User: A proline sits within a helix of the site on my target, the bacilliredoxin SAR1441 from Staphylococcus aureus. The binder is a 78-residue minibinder.

Target sequence: MNAYDAYMKEIAQQMRGELTQNGFTSLETSEEVSEYMNQVNADDTTFVVINSTCGCAAGLARPAAVAVATQNEHRPTNTVTVFAGQDKEATATMREFIQQVPSSPSYALFKGRDLVYFMPREFIEGRDINDIAMDLKDAFDENCK

Starting binder: GERERRLARTVERVREIARRELERMGYDPEEWLPKIDIYMKAYVEMYISFIEGDEEEAKRVTRETVRNYVKLIEFFAQ

Here is the predicted structure of the unmutated complex.
Amino acid sequence: MNAYDAYMKEIAQQMRGELTQNGFTSLETSEEVSEYMNQVNADDTTFVVINSTCGCAAGLARPAAVAVATQNEHRPTNTVTVFAGQDKEATATMREFIQQVPSSPSYALFKGRDLVYFMPREFIEGRDINDIAMDLKDAFDENCK
Amino acid sequence: GERERRLARTVERVREIARRELERMGYDPEEWLPKIDIYMKAYVEMYISFIEGDEEEAKRVTRETVRNYVKLIEFFAQ
């Protein structure tokens, strides 16, 4: 591992911390993703953040996800994250469950195994953070009762 | 240890930037700094590790982050 890769791993761990300190489970291997997603109950809702090192993840996607997941009246049963670019196999496996065009950062909401909501990067980048939060709130209110 | 002291100095610096940005926005820092503090701790750890050598960009991102935290807090208070 070269010095740049070690540095990026350290930074990535702190970006994971922004989510994991707020109740998200970080899924970092393909096996972890498969085991987690195969064990959810049919009535469980699972909110997935596809994390990223980019500026729109830092300024928009992670803060909005944390705020909605911790403050909304109706909340998912499970909150998880995979880190695009850092945990490539975990991310690829999660995308097999999502079955949307790959996008990072992004959000997915499942009911059981069914994808019920997806927000790709183009609906995150360049938006007012309250519009992102409102869309997530609407998805939670509709699906996490 | 040294990392803990570095973190404490960085927290204080980030809080000073946040205070000034809150004042610029017309918000009372004595009321609002405690509300955003839990978010700022996680951000400060990222700041130390991510944005070295470009202090002006780190300040700009910090100001933007404070503005977004205020927006989110107000969103859920209403």

How do they meet?

Model: Every structure and outcome here comes from prediction rather than experiment. That proline, target P63, lies against binder Y69 and L72 on helix 4, while binder helix 3 reaches target Y7, I11, Q14 and M15. Each design is compared with the incumbent, the best so far.

User: What do the binder mutations S49→L, E52→L and F75→M do?

Model: S49 hydrogen-bonds to target Q14, E52 grazes target Y7, and F75 rests on target N130, A133, M134 and K137. The design is predicted to leave stability about unchanged, so the start remains the incumbent. Neither leucine finds a steady partner, but methionine keeps most of the ring's contacts, perhaps because it is also large and nonpolar.

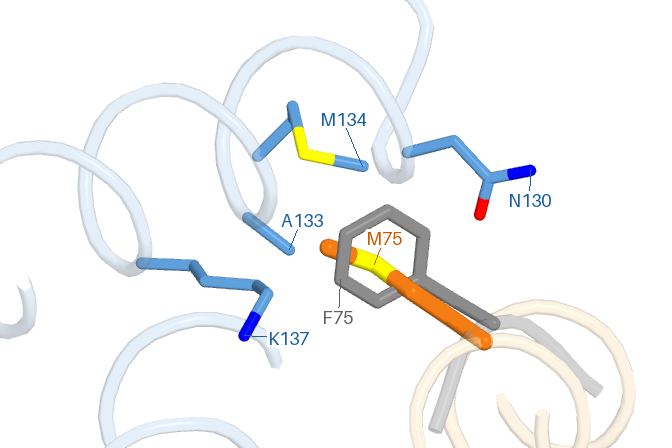
F75→M is shown with target N130, A133, M134 and K137, the old side chain gray, the new one orange and target residues blue. Throughout, dashed lines are the polar contacts of just the one model drawn; a bond that most other predictions lack is treated as absent in the text.

User: And S49→V, V70→F and F76→M?

Model: S49 bonds to target Q14, V70 has no steady contact, and F76 lies on target A67, V68, Q71 and N72. Together these are predicted to destabilize the complex. No reliable pose emerges, so contacts cannot explain why.

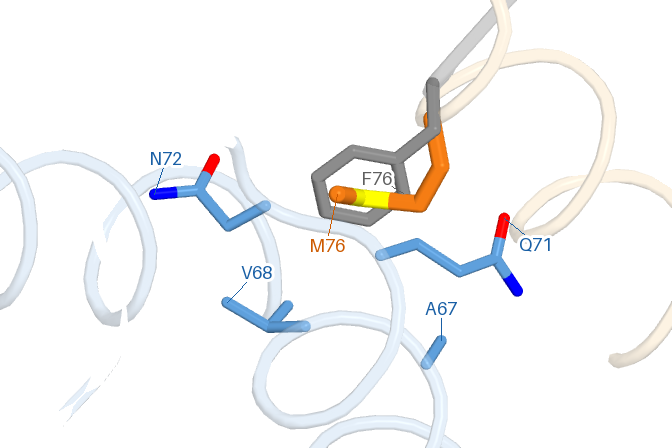
F76→M is shown with target A67, V68, Q71 and N72.

User: What about K71→H, L72→F and F75→S?

Model: K71 forms a salt bridge with target D128, L72 nestles among target P63, A64, A67 and I129, and F75 covers the patch around target M134. The prediction is strong destabilization, with no dependable pose. Lost charge, crowding at 72 or lost nonpolar surface at 75 could each contribute.

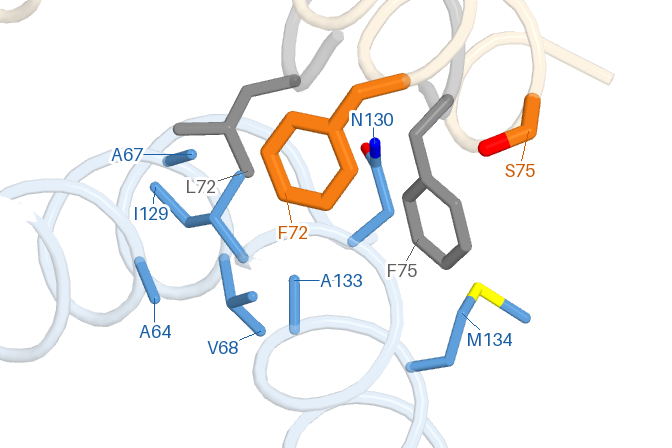
L72→F and F75→S appear with target A64, A67, I129 and M134.

User: How do Y39→M, M46→L and N68→W fare?

Model: Y39 touches target V66, M46 touches target M15, and N68 bonds to the backbone of target G59. This design is predicted to destabilize the complex greatly. Its placement is uncertain, though tryptophan may be too bulky so near the target backbone.

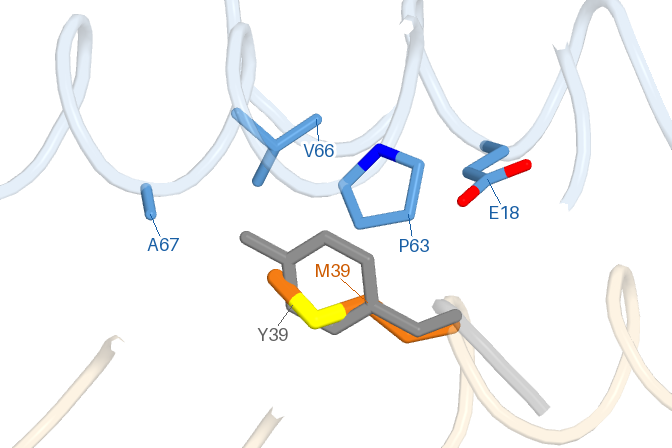
Y39→M appears with target E18, P63, V66 and A67, the old binder laid onto the new pose.

User: What of E45→Y, S49→A and F75→M?

Model: E45 brushes target Q14 and Q21, S49 bonds to that same Q14, and F75 covers the target's M134 patch. Predicted stability holds level, and the incumbent stays. The binder shifts, setting Y45 against target G55 and A58 but losing the bond to target G59, so gains may offset losses.

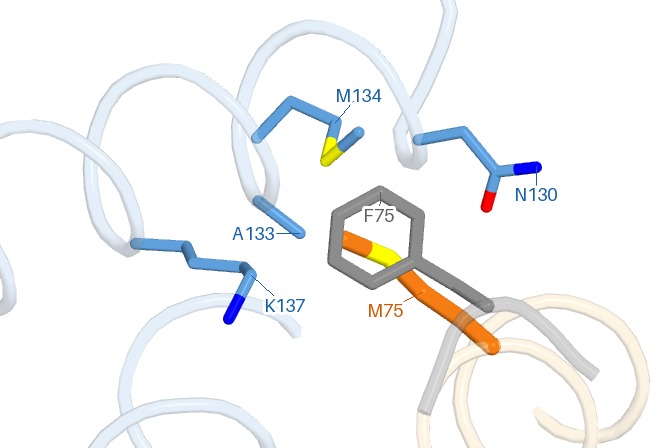
F75→M is shown beside target N130, A133, M134 and K137.

User: And M46→D, S49→R and F75→L?

Model: The old residues meet target M15, Q14 and the M134 patch, respectively. The design is predicted neither to stabilize nor to destabilize the complex and is set aside. In a shifted pose, R49 bonds to the backbone of target T53, possibly compensating as D46 makes only glancing contact and L75 retains just target M134.

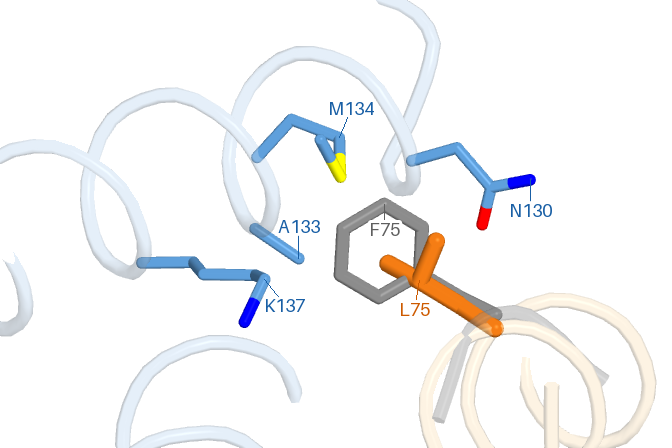
F75→L is shown beside target N130, A133, M134 and K137.

User: What happens with M46→Y, K71→R and F76→M?

Model: M46 lies on target M15, K71 pairs with target D128, and F76 covers the area around target V68. These mutations are predicted to destabilize the complex. Arginine keeps the charge, but without a trustworthy pose the cause stays open.

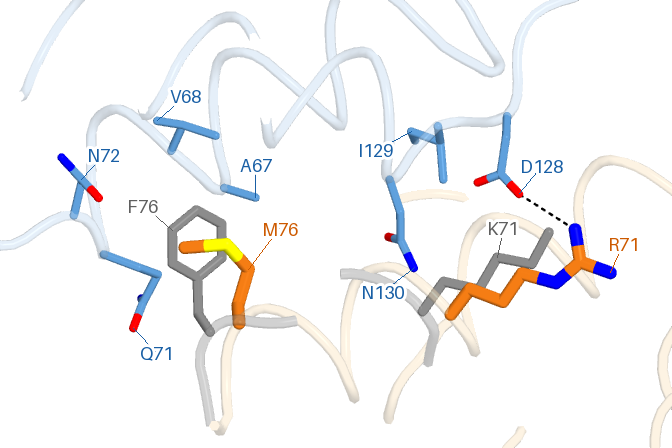
F76→M and K71→R appear with target A67, V68, Q71, D128 and I129.

User: How about M40→F, F50→E and I51→V?

Model: M40 and I51 lack steady contacts, while F50 touches target I11 and makes a backbone hydrogen bond with target Y7. The design is predicted to stabilize the complex and becomes the incumbent. The pose shifts: F40 spreads over target Q14, G17, E18 and Q21, V51 meets target Y4, Y7 and M8, and E50 only skims Y7. Binder Y43 and Y47 also engage. Target G17, lacking a side chain, plausibly leaves room for a ring, though no mutation can be credited alone.

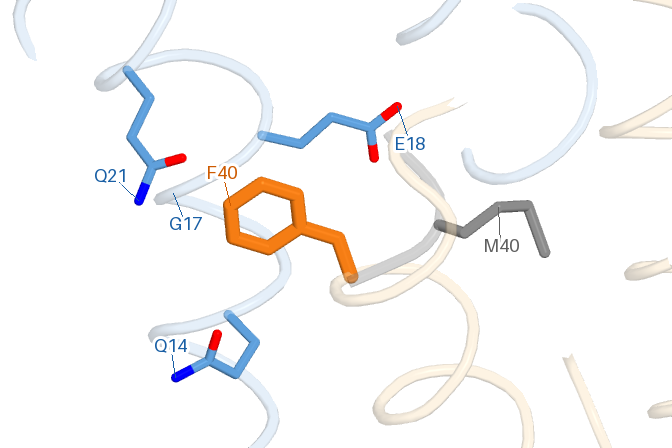
M40→F appears with target Q14, G17, E18 and Q21, the old binder laid onto the new pose.

User: From there, what do F40→H, T65→H and F76→H do?

Model: F40 lies over target G17, T65 grazes target A58 and G59, and F76 covers target V68 and its neighbors. A large destabilization is predicted, and the pose is unresolved. Histidine may be too big at 65 or too polar at 76.

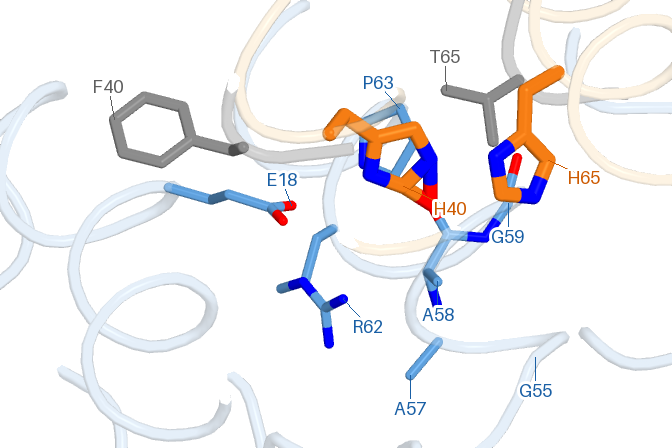
F40→H and T65→H appear with target E18, A58, G59 and R62.

User: And E45→Y, E52→M and Y69→K?

Model: Neither glutamate has a steady target contact, and Y69 now only brushes target P63. This design is predicted to stabilize the complex greatly and takes over as incumbent. None of the new side chains holds the target, but binder Y47 gains a hydrogen bond to target T53, and binder E50 one to target Y7. Shedding negative charge might suit this acidic target, although the contacts do not settle the cause.

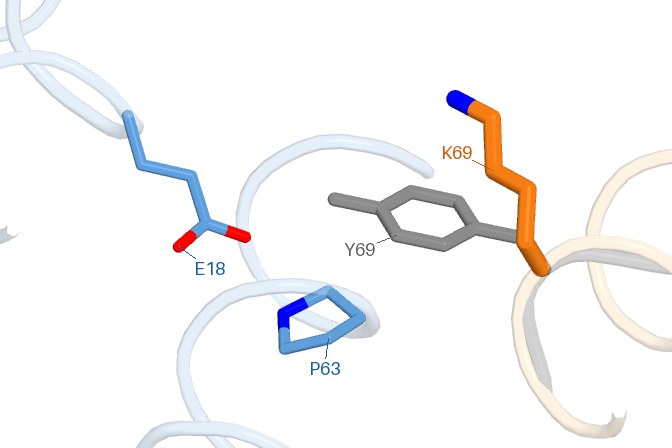
Y69→K is shown with target E18 and P63.

User: What about V44→T, V51→I and F75→M?

Model: V44 touches target A58, V51 touches target M8, and F75 spans the target's M134 patch. Predicted stability is much the same, so the incumbent stands. T44 keeps its partner, I51 adds target Y4 and Y7, and M75 gives up target N130 and K137, perhaps an even trade.

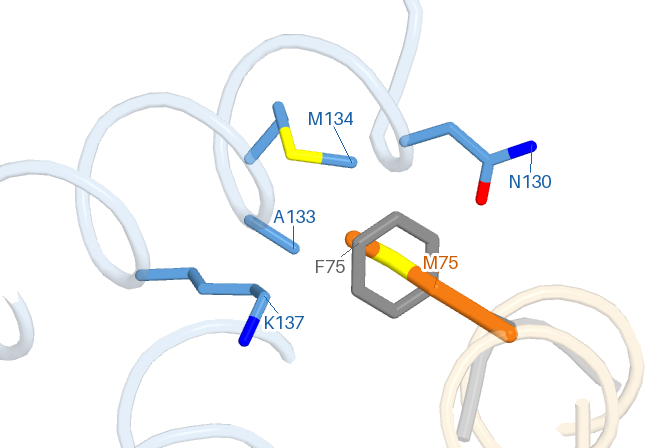
F75→M appears against target N130, A133, M134 and K137.

User: What comes of I17→L, W32→Y and K41→M?

Model: These sit on binder helices 1, 2 and 3, none in steady contact with the target. The design is predicted to stabilize the complex, and all three mutations carry forward. The replacements also stay off the target, yet binder K69 now forms a salt bridge with target E18 and rests on target P63. An adjustment within the binder's fold may be responsible.

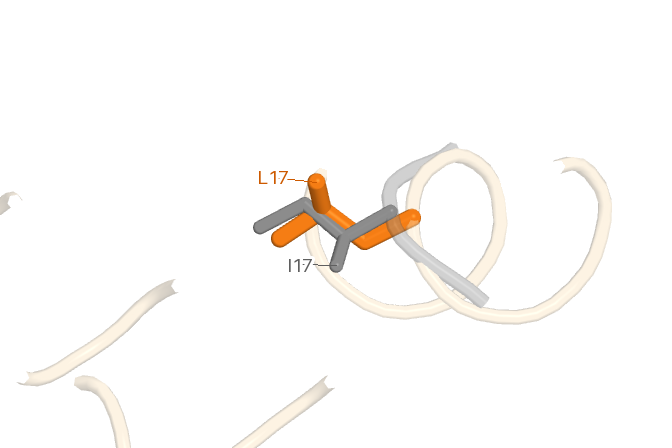
I17→L is shown with no target residue near enough to draw.

User: And T65→Q, L72→V and F75→G?

Model: T65 sits on target G59, L72 between target P63 and I129, and F75 on the target's M134 patch. These are predicted to destabilize the complex severely, leaving no credible pose. Valine and glycine probably remove too much nonpolar surface, and glycine may also loosen the helix.

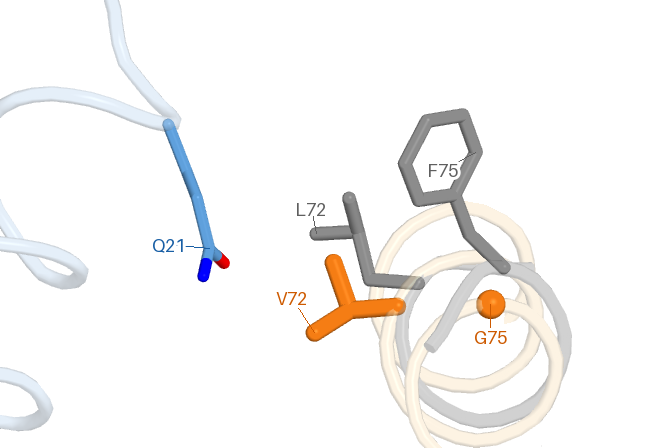
L72→V and F75→G appear with target Q21, the old binder laid onto the new pose.

User: How do F40→Y, V51→I and F75→M compare?

Model: F40 covers target Q14, G17, E18 and Q21, V51 meets target Y7 and M8, and F75 holds its usual patch. No real change in stability is predicted, and the incumbent remains. Y40 hydrogen-bonds to target E18 and R62, and I51 adds target Y4, while M75 covers less. The new bonds may merely repay the cost of displacing water.

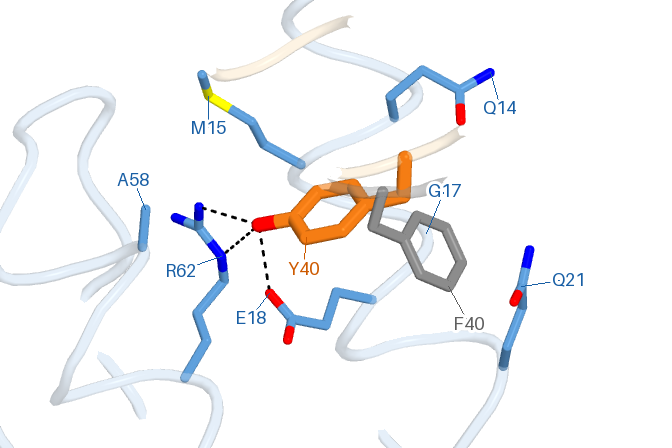
F40→Y is shown with target Q14, M15, E18 and R62.

User: What of F40→K, N68→S and K69→N?

Model: F40 lies over target G17, N68 bonds to target G59 and touches target I129, and K69 pairs with target E18. The complex is predicted to be about as stable, so nothing is adopted. K40 bonds to target Q21, S68 preserves both of asparagine's contacts, and N69 loses the salt bridge. A small hydrogen-bonding side chain seems sufficient at 68.

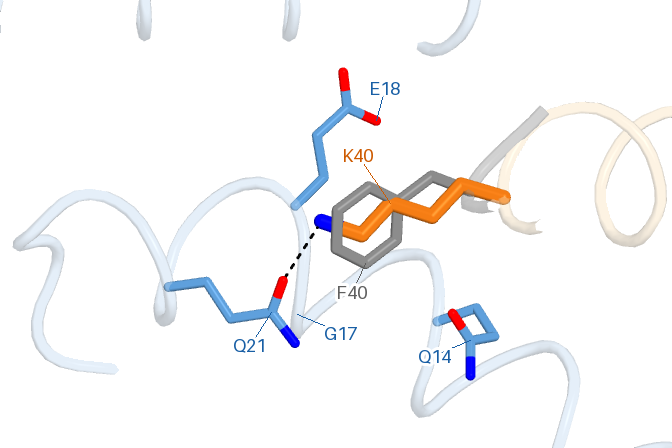
F40→K is shown with target Q14, G17, E18 and Q21.

User: And R3→L, F40→N and V61→I?

Model: R3 forms a salt bridge with target E10, F40 covers target G17 and its neighbors, and V61 touches target G55. Predicted stability roughly matches the incumbent's, which stays. L3 leans on target Y7 and E10, N40 bonds to target Q21 and the E18 backbone, and I61 keeps its partner. These polar surroundings apparently accept hydrogen bonds in place of ring packing.

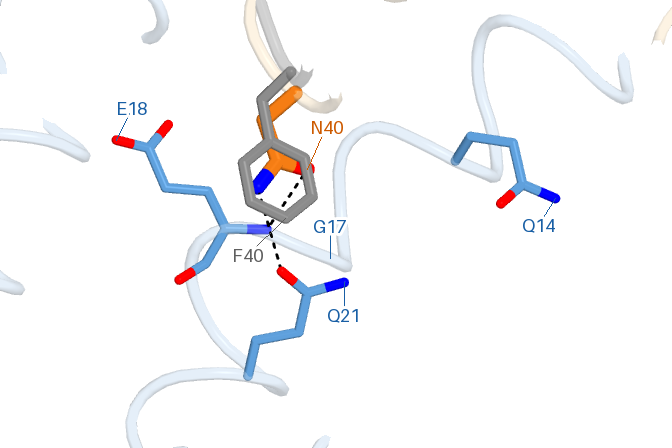
F40→N is shown with target Q14, G17, E18 and Q21.

User: What do F40→Q, Y47→I and E64→V do?

Model: F40 sits as before, Y47 contacts target M8, I11 and M15 and bonds to target T53, and E64 skims target G59 and L60. The design is predicted to destabilize the complex sharply. Q40 bonds to the backbone of target Q14, V64 has no steady partner, and I47 keeps only target I11 and M15. Binder Y43 also loses target E10 and I11. Since other polar residues are tolerated at 40, losing the tyrosine's reach and hydroxyl is the likelier cause, though it is not isolated.

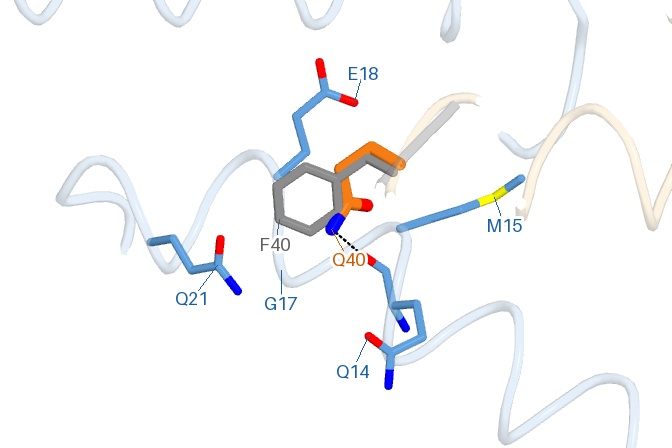
F40→Q is shown with target Q14, M15, E18 and Q21.

User: How about Y39→E, T62→I and F76→M?

Model: Y39 grazes target Q14, T62 has no steady contact, and F76 lies on target A67, V68, Q71 and N72. The predicted effect on stability is neutral, leaving the incumbent in place. E39 and I62 stay clear, and M76 keeps all the ring's partners. The earlier setbacks involving F76→M may therefore reflect its companion mutations or the older pose.

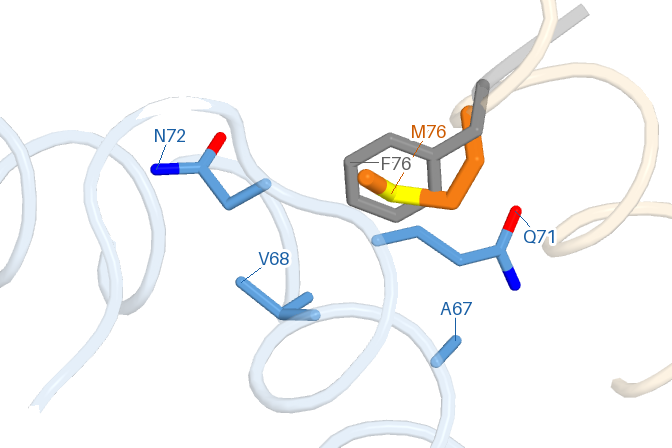
F76→M appears against target A67, V68, Q71 and N72.

User: And M46→V, L72→W and F76→L?

Model: M46 now touches target Y7, L72 fits among target P63, A64, A67 and I129, and F76 covers the area around target V68. This is predicted to destabilize the complex greatly, with no settled pose. Tryptophan may overfill the leucine's space, though the other mutations could contribute.

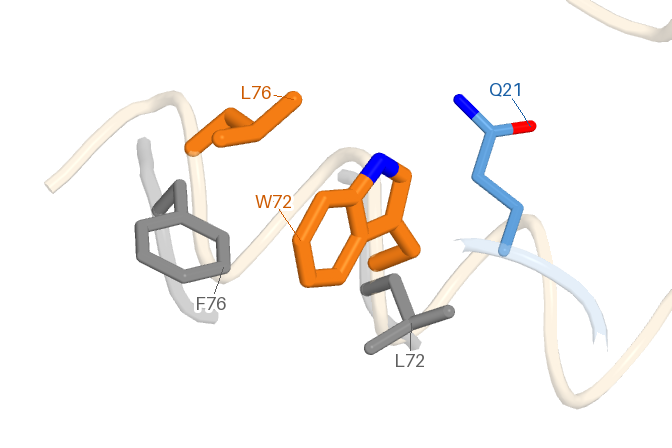
L72→W and F76→L appear with target Q21, the old binder laid onto the new pose.

User: Which design is best overall?

Model: The incumbent carries I17→L, W32→Y, M40→F, K41→M, E45→Y, F50→E, I51→V, E52→M and Y69→K. It is predicted to form a far more stable complex than the start, with a confidently modelled interface.

Final binder: GERERRLARTVERVRELARRELERMGYDPEEYLPKIDIYFMAYVYMYISEVMGDEEEAKRVTRETVRNKVKLIEFFAQ

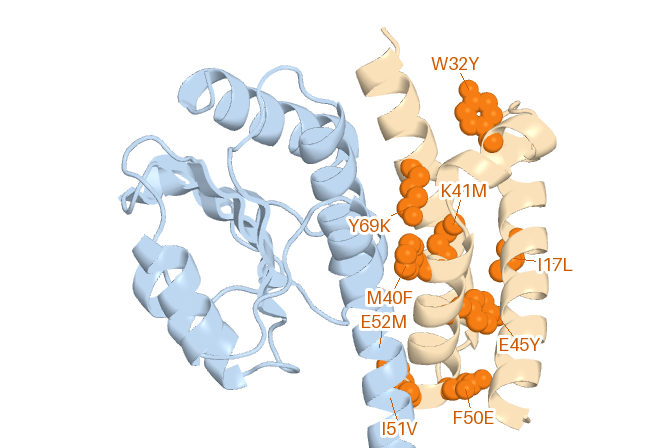
The whole final complex shows the target pale blue, the binder pale orange and side chains that differ from the start as orange spheres.

User: What does this target want from a binder?

Model: On binder helix 4, the predictions favor leucine at 72 against target P63 and I129, phenylalanine or methionine at 75 and 76, and a small hydrogen-bonding residue at 68 for the backbone of target G59.

On helix 3, they favor tyrosine at 47 reaching target T53, Y43 beside target E10 and I11, and valine or isoleucine at 51 near target M8. Position 40 accepts phenylalanine, tyrosine, lysine or asparagine. Positions outside the interface also deserve attention, since changes there accompany new contacts elsewhere.

The predictions disfavor designs that resize L72, put serine or glycine at 75, enlarge 65 or 68, or shorten Y47. Each warning is an inference, because those mutations always come with others.